# Reshaping a two-helix binder for an archaeal ArsR regulator

An arginine stood beside a stripe of leucines and valines on one long helix, a charged landmark on a greasy surface. That surface belonged to our target, an ArsR family transcriptional regulator from Candidatus Hadarchaeia. Every structure and binding effect described here was inferred by computation, and none was observed.

Target sequence: MDEISMIHEAAKILGIKSTGKRILDLLVRTEKRLTVAEIVAGTKRSERAVKEHLKRLVDLKLVQREISVTERGRLAYRYFRLHSDDFLKAVKREVLRRLHKLKKSRGEN

Starting binder: QNEDIEDALEIFEEAYETLLQLRKESDEEFEEEVEELLEFLKRLIRIVRTYIEIRRRRRRRRRQ

The two are predicted to dock like this:
């Protein structure tokens, strides 16, 4: 789909490389919401690297997560891609954040 | 839907112009960050424009 291709290319420009790129590629191709273990299996990267890059992707608002509570009260996250409109909003927000940071660095309040 | 993408493109283009102005006025200390963001926006704008143009071309043919 053209929207998926756009998301993939935009992610490259955002400097998402290596493990982060593999995670995003996996999530873009699937409609499922994946646990860390499923992402580890699908990307063939270490659990540590997957967790580290997932945290960054969520912080950048490029990937979403939902929390599930098991019957025994344990927490489990499932990760999924943004749809095209939400992804572009996230990219727009990041662009504006960086622009604001630059204006603030120049002494603008 | 289509308007959301075009709205985002407009914002990216405005940000690009703002950064060009900041580059003219900025000290050396900010040049690297400004140039990095300009390069990023230039690529993003091209990709978003290409996506929009591909959708438009599906409906019509160009003369050449």
């Amino acid at each position: 789909m053209d929207e998926i291709s756009m998301i993939h290319e935009a992610a490259k420009i955002l400097g998402i490389k290596s493990t982060g790129k593999r995670i995003l590629d996996l999530l873009v191709r699937t409609e499922k919401r994946l646990t860390v273990a499923e992402i580890v299996a699908g990307t063939k990267r270490s659990e540590r690297a997957v967790k580290e890059h997932l945290k960054r992707l969520v912080d950048l608002k490029l990937v979403q997560r939902e929390i599930s509570v098991t019957e025994r009260g344990r927490l489990a996250y499932r990760y999924f891609r943004l749809h095209s409109d939400d992804f572009l909003k996230a990219v727009k927000r990041e662009v504006l954040r960086r622009l604001h940071k630059l204006k603030k660095s120049r002494g603008e309040n | 839907q289509n308007e959301d993408i075009e709205d985002a493109l407009e914002i990216f283009e405005e940000a690009y112009e703002t950064l060009l102005q900041l580059r003219k006025e900025s000290d050396e200390e900010f040049e690297e960050e400004v140039e990095e963001l300009l390069e990023f926006l230039k690529r993003l704008i091209r990709i978003v424009r290409t996506y929009i143009e591909i959708r438009r071309r599906r409906r019509r043919r160009r003369r050449q």

The binder's 64 residues formed two helices, both lying against the target's long helix, the second also reaching its N-terminal helix. Each design was built on the best so far, the reference, and compared with it. Substituted residues always belonged to the binder, and the partners they touched to the target.

## 1. Position 4

We began with phenylalanine in place of Asp4, whose negative charge sat near the target's Asp85. Against the reference, predicted binding was judged equivalent. The ring packed against Asp85 and Lys89, while binder Tyr51 lost Glu3. Removing a like charge brought no evident reward, and the substitution was dropped.

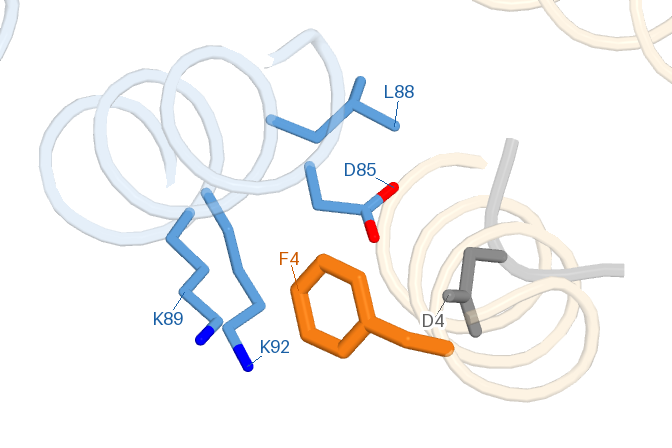
Phenylalanine (orange) in place of Asp4 (gray), with target Asp85, Leu88, Lys89 and Lys92 (blue). The close-ups each come from a single predicted structure, whose polar contacts are dashed; the discussion ignores those that don't recur across predictions.

## 2. Position 22

Next came methionine in place of Leu22, which only grazed Leu99, Lys103 and Arg106. With this substitution, the modelled interaction was reinforced. Methionine settled against Leu102 and Arg106, although binder Phe40 and Tyr51 lost some contacts. Its longer, flexible chain probably reached a surface that branched leucine could not. This design became the reference.

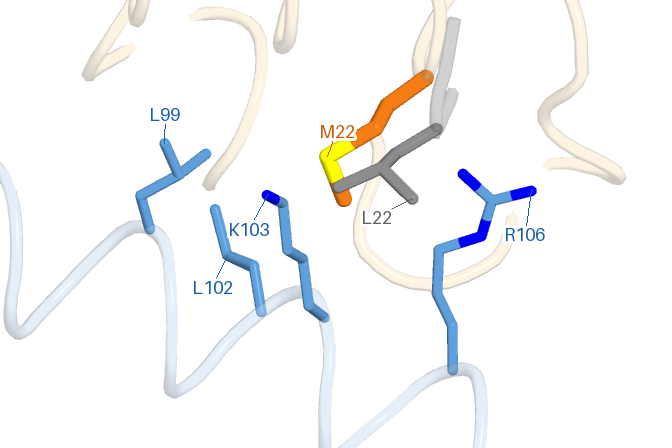
Methionine in place of Leu22, with target Leu99, Leu102, Lys103 and Arg106.

## 3. Positions 25, 40 and 44

This design had leucine in place of Glu25, tyrosine in place of Phe40 and valine in place of Leu44. Glu25 had formed a salt bridge with Arg106, Phe40 had rested on Lys12 and Ile13, and Leu44 had brushed Ala10 and Val91. The predictions suggested far poorer binding. No reliable pose emerged, so the lost charge pair, added hydroxyl and shortened side chain all remained suspects.

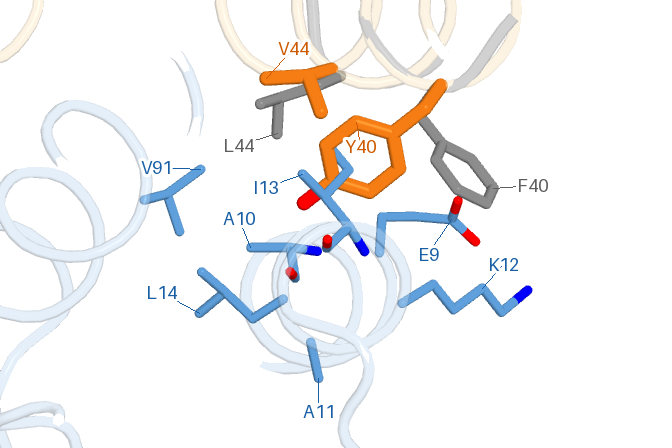
Tyrosine in place of Phe40 and valine in place of Leu44, laid onto the earlier design's pose, with target Ala10, Lys12, Ile13 and Val91.

## 4. Positions 4, 5 and 12

Here we had glutamate in place of Asp4, leucine in place of Ile5 and tyrosine in place of Phe12. In the reference, Asp4 paired with Lys89, Ile5 touched Asp85 and Leu88, and Phe12 lay on Val91, Lys92 and Val95. Predicted binding was judged worse, and the binder's placement was uncertain. A hydroxyl among those valines might have been costly, but it was never tested alone.

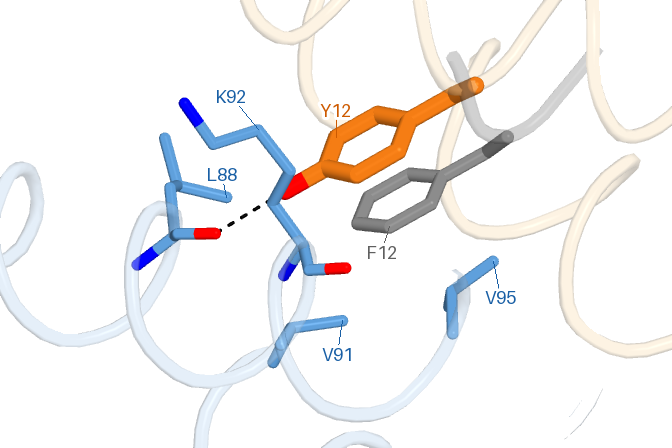
Tyrosine in place of Phe12, with target Leu88, Val91, Lys92 and Val95.

## 5. Positions 30, 37 and 43

Tryptophan went in place of Phe30, methionine in place of Leu37 and phenylalanine in place of Arg43. Phe30 had touched Ser105 and Arg106, Leu37 had leaned on Arg98, and Arg43 had paired with Glu9 near the like-charged Lys12. Together, the substitutions severely undermined the modelled interaction. With no trustworthy pose, added bulk and the missing salt bridge were only possible explanations.

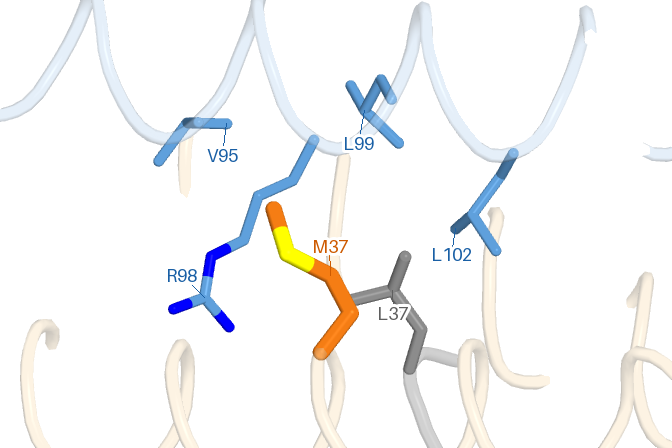
Methionine in place of Leu37, with target Val95, Arg98, Leu99 and Leu102.

## 6. Position 51

We then had phenylalanine in place of Tyr51, which rested on Met6. The calculation suggested unchanged binding. The ring stayed on Met6, while binder Asp4 lost its packing on Lys89 and binder Thr50 lost Met1. The hydroxyl appeared dispensable in this setting, but the reference kept its tyrosine.

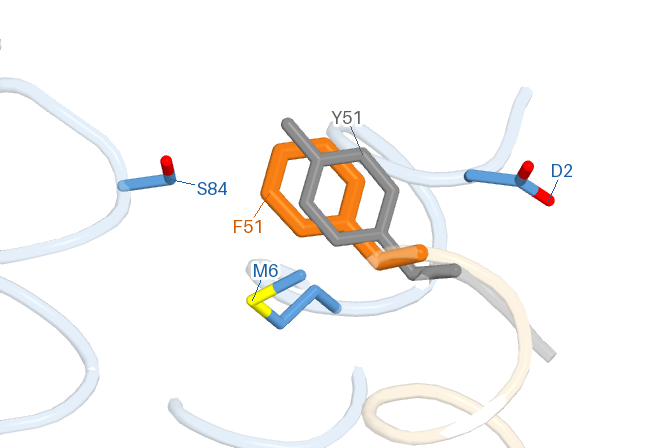
Phenylalanine in place of Tyr51, with target Asp2, Met6 and Ser84.

## 7. Positions 8, 11 and 50

This design carried phenylalanine in place of Ala8, tryptophan in place of Ile11 and tryptophan in place of Thr50. Ala8 had skimmed Leu88 and Lys92, Ile11 had contacted Lys92 and Leu96, and Thr50 had met Met1. Predicted binding was judged equivalent.

Phe8 packed on Leu88, Lys89 and Lys92, Trp11 added Val95, and Trp50 added Asp2. Binder Glu3 gained a salt bridge with Lys92, but binder Asp4 lost its own with Lys89. Gains and losses may have cancelled, and the reference stood.

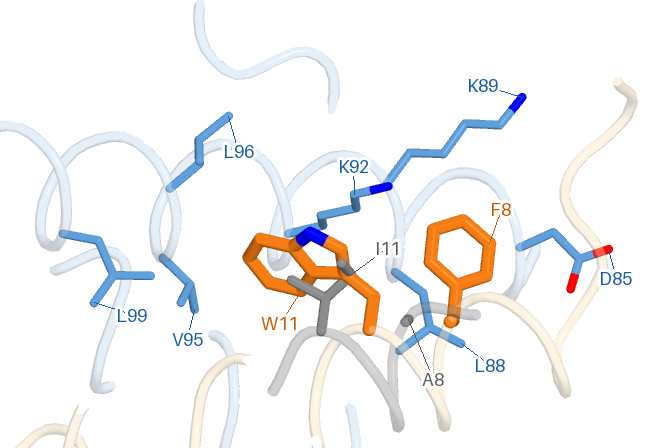
Tryptophan in place of Ile11 and phenylalanine in place of Ala8, with target Leu88, Lys89, Lys92, Val95 and Leu96.

## 8. Positions 4, 43 and 44

Leucine went in place of Asp4, aspartate in place of Arg43 and alanine in place of Leu44. The first two had formed salt bridges with Lys89 and Glu9, respectively, and Leu44 had lightly touched Ala10 and Val91. The modelled interaction was undermined, leaving no dependable pose. An acid facing Glu9 could have been repelled, and alanine could have left a gap.

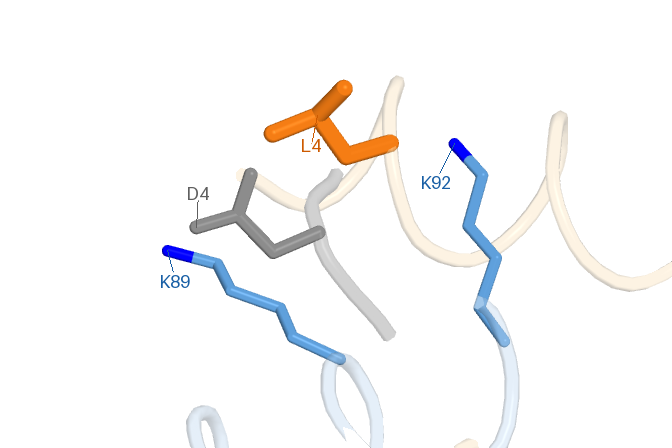
Leucine in place of Asp4, with target Lys89 and Lys92.

## 9. Positions 1, 11 and 37

Next were histidine in place of Gln1, glutamine in place of Ile11 and arginine in place of Leu37. Gln1 had hardly reached Asp85, Ile11 had packed on Lys92 and Leu96, and Leu37 on Arg98. The predictions suggested much poorer binding, without a settled pose. Polar glutamine may have suited Leu96 badly, though the three effects could not be separated.

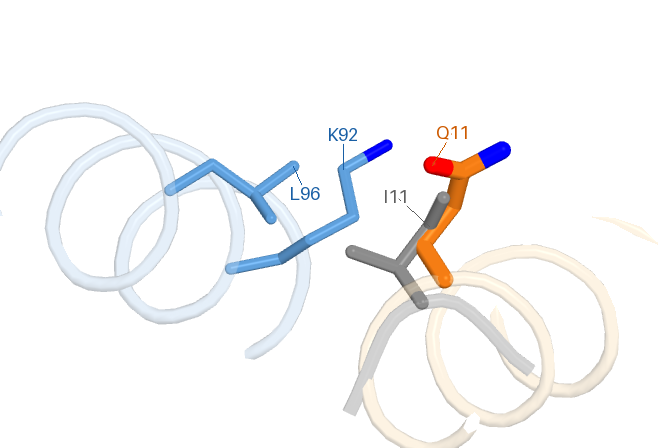
Glutamine in place of Ile11, with target Lys92 and Leu96.

## 10. Positions 11, 30 and 37

This design combined alanine in place of Ile11, tyrosine in place of Phe30 and arginine in place of Leu37. The old residues had touched Lys92 and Leu96, Ser105 and Arg106, and Arg98, respectively. Predicted binding was judged better, making this the reference.

Tyr30 hydrogen-bonded to the backbone of Ser105 and stayed on Arg106. Arg37 bonded to the backbone of Arg98 and lay along Arg98 and Leu102. Ala11 kept only Lys92. Binder Ala8 and Leu44 gained packing, while binder Asp4 lost Lys89 and binder Leu41 lost Val95. The hydrogen bonds plausibly helped, yet Arg37 had also appeared in design 9, so its value seemed to depend on its company.

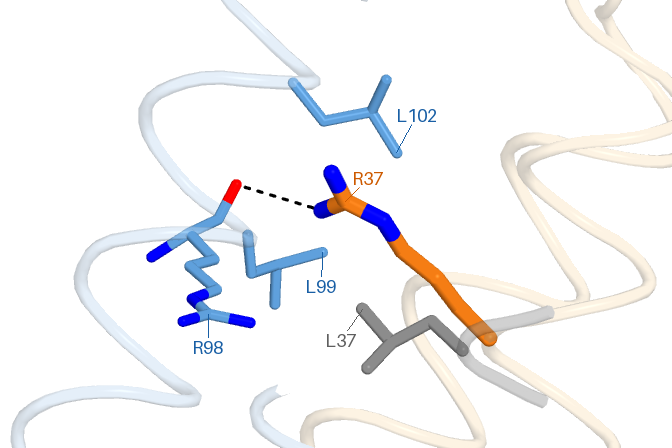
Arginine in place of Leu37, with target Arg98, Leu99 and Leu102.

## 11. Positions 47, 51 and 55

Alanine went in place of Ile47, leucine in place of Tyr51 and glutamate in place of Arg55. Ile47 had covered Met1, Met6 and Glu9. Tyr51 by now touched Glu3, Met6 and Ser84, hydrogen-bonding to the serine, and Arg55 paired with Asp85. These substitutions undermined the modelled interaction. Ala47 kept only Met6, Leu51 just grazed Glu3 and Met6, and Glu55 found no steady partner. Losing packing and polar anchors together was the likely cause.

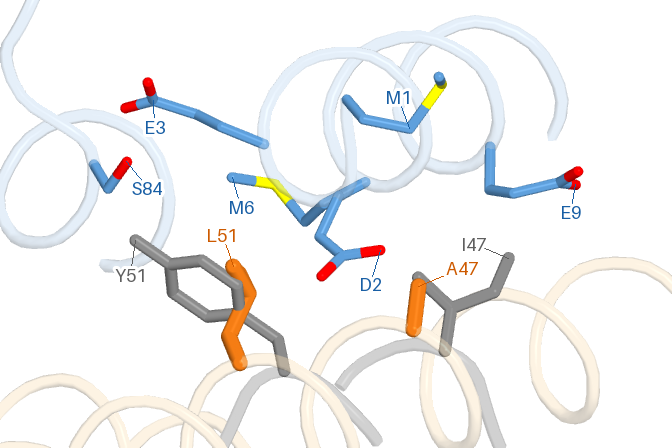
Leucine in place of Tyr51 and alanine in place of Ile47, with target Met1, Glu3, Met6, Glu9 and Ser84.

## 12. Positions 2, 53 and 54

We then had serine in place of Asn2, alanine in place of Glu53 and serine in place of Ile54. Asn2 had brushed Asp85, Glu53 had no regular partner, and Ile54 had rested on Met1. The calculation suggested far better binding, and this design became the reference.

Ser54 hydrogen-bonded to the backbone of Met1, while Ser2 and Ala53 made no lasting contact. Binder Asp4, Arg43 and Leu44 gained packing on Asp85, Ile13 and Val91, respectively, and binder Met22 lost a backbone hydrogen bond to Arg106. A small polar residue may have suited the target's exposed chain end, and removing Glu53 may have eased repulsion from this acidic region. Neither effect was isolated.

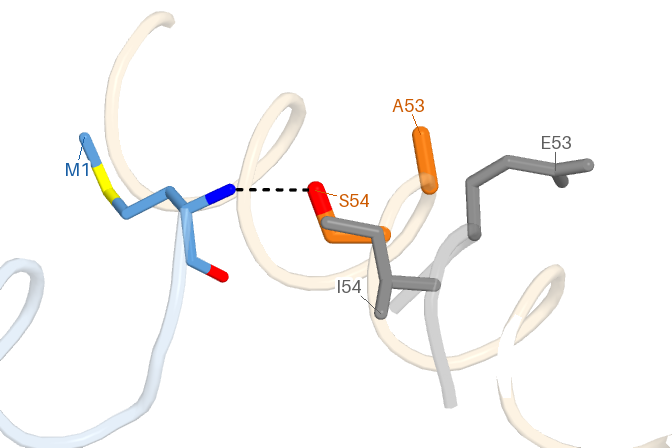
Serine in place of Ile54 and alanine in place of Glu53, with target Met1.

## 13. Positions 34, 40 and 41

This design had isoleucine in place of Val34, leucine in place of Phe40 and isoleucine in place of Leu41. Val34 had skimmed Leu102 and Arg106, Phe40 had packed on Ile13, and Leu41 had scarcely met Val95. Predicted binding was judged better. Ile41 now packed on Val95, Leu40 kept Ile13 and Ile34 grazed Arg106, while binder Tyr51 lost Met1. A closer hydrophobic fit seemed likely, and all three were carried forward.

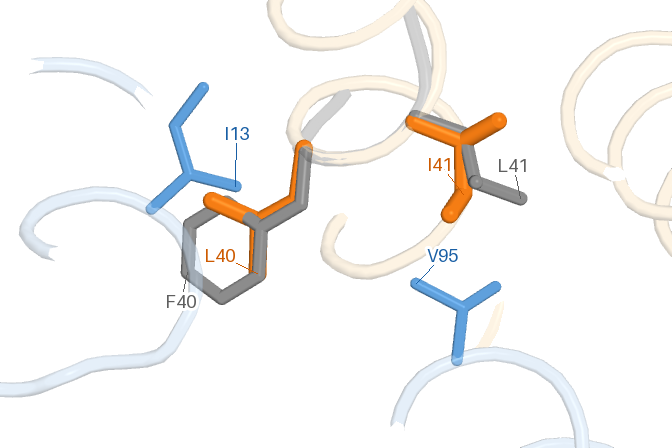
Leucine in place of Phe40 and isoleucine in place of Leu41, with target Ile13 and Val95.

## 14. Positions 2, 34 and 47

Arginine went in place of Ser2, leucine in place of Ile34 and valine in place of Ile47. Ser2 had lightly touched Asp85, Ile34 had grazed Arg106, and Ile47 had spanned Met1, Met6, Glu9 and Ile13. The modelled interaction was undermined.

Arg2 found no steady partner, Leu34 remained marginal, and Val47 traded Met1 and Ile13 for Ser5. Binder Arg43 gained a salt bridge with Glu9, but binder Asp4 and Ile5 lost their packing around Ser84 and Asp85. That loosening may have mattered, though the contacts identified no single culprit.

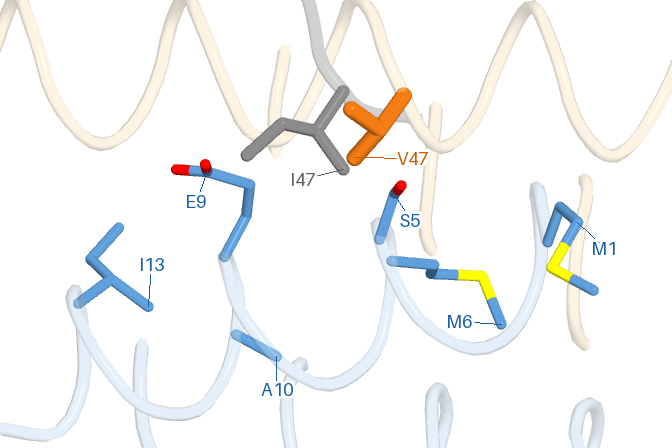
Valine in place of Ile47, with target Met1, Ser5, Met6, Glu9 and Ile13.

## 15. Positions 29, 35 and 47

Here lysine stood in place of both Glu29 and Glu35, and alanine in place of Ile47. Neither glutamate had a steady partner, while Ile47 had stretched from Met1 to Ile13. The predictions suggested unchanged binding, so the reference stayed.

The lysines remained free, and Ala47 kept Met6 and Glu9. Binder Met22 and Tyr30 regained hydrogen bonds as some packing elsewhere slipped. Alanine's acceptability here hinted that positions 51 and 55 mattered more in design 11, although the backgrounds differed.

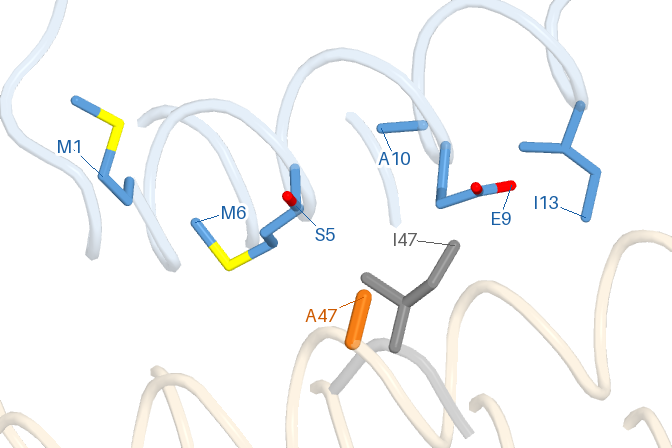
Alanine in place of Ile47, with target Met1, Met6, Glu9 and Ile13.

## 16. Positions 5, 15 and 54

Next came asparagine in place of Ile5, lysine in place of Ala15 and arginine in place of Ser54. Ile5 had packed on Ser84, Asp85 and Leu88, Ala15 had sat just within reach of Val95 and Leu99, and Ser54 had bonded to Met1. Predicted binding was judged far worse, with no credible pose. Polar groups facing the greasy stripe were a plausible cause, as was losing the serine's hydrogen bond.

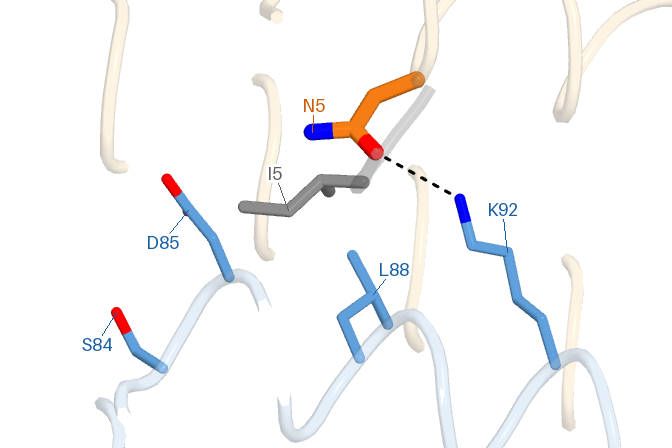
Asparagine in place of Ile5, with target Ser84, Asp85, Leu88 and Lys92.

## 17. Positions 30, 40 and 50

Aspartate went in place of Tyr30, isoleucine in place of Leu40 and leucine in place of Thr50. Tyr30 had rested on Arg106, Leu40 on Ile13, and Thr50 had brushed Met1. The modelled interaction was undisturbed. Asp30 only grazed Arg106, forming no salt bridge, while Ile40 kept Ile13 and Leu50 packed on Met1. Small gains may have balanced small losses, and nothing was carried forward.

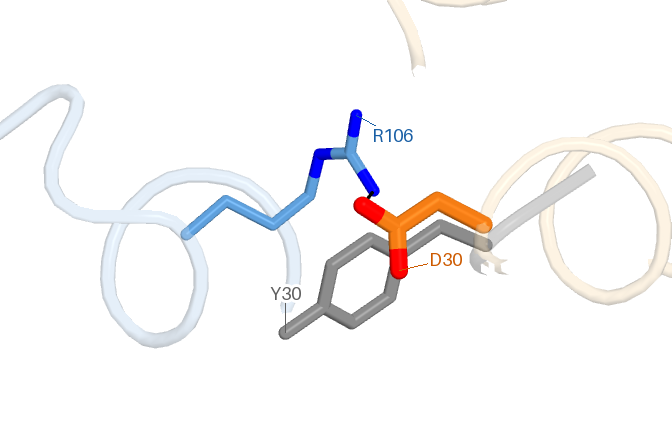
Aspartate in place of Tyr30, with target Arg106.

## 18. Positions 15, 30 and 40

This design had histidine in place of Ala15, isoleucine in place of Tyr30 and lysine in place of Leu40. Ala15 had skimmed Val95 and Leu99, Tyr30 had packed on Arg106, and Leu40 on Ile13. The calculation suggested far poorer binding and yielded no reliable pose. Histidine may have crowded the stripe, as lysine might have in design 16, or a charge may have been unwelcome against Ile13.

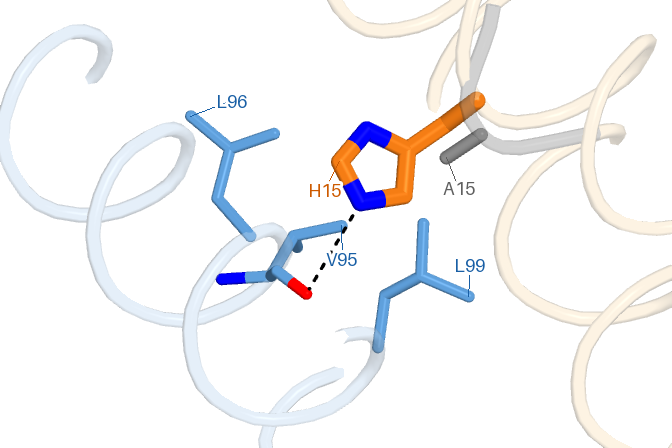
Histidine in place of Ala15, with target Val95, Leu96 and Leu99.

## What the predictions favored

The best overall was design 13, which gathered the substitutions of designs 2, 10, 12 and 13. Its interface was modelled with confidence, and its predicted binding was far better than the starting binder's.

Final binder: QSEDIEDALEAFEEAYETLLQMRKESDEEYEEEIEERLELIKRLIRIVRTYIASRRRRRRRRRQ

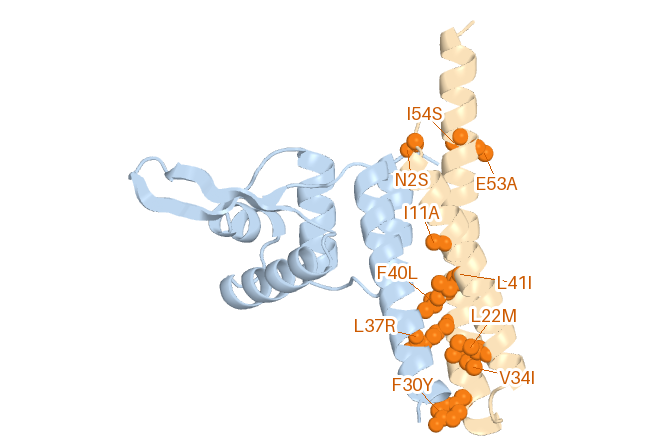
The final complex, with the target pale blue, the binder pale orange and side chains that differ from the start as orange spheres.

The predictions favored hydrophobic cover along the target's long helix: binder Ile5, Ala8 and Val48 on Leu88, Phe12 and Ile41 around Val95, and Leu19 on Leu99. Flexible Met22 on Leu102 was the only gain traced to a single substitution. Against the N-terminal helix, they favored aliphatic residues at binder positions 40, 44 and 47, around Ile13, although 47 could shrink to alanine.

Polar groups were favored where they had partners: binder Arg37 and Ser54 at the backbones of target Arg98 and Met1, and binder Arg55 at Asp85. An aromatic ring suited binder position 51, over Met6, while positions 4, 30 and 50 accepted varied chemistry.

The warnings all came from combined substitutions, so they remained tentative. The predictions argued against polar residues at binder positions 5 and 40, large polar ones at 15, a smaller residue at 44, and giving up Arg43 or the Tyr51 and Arg55 pair. Extra aromatic bulk alone brought no predicted gain.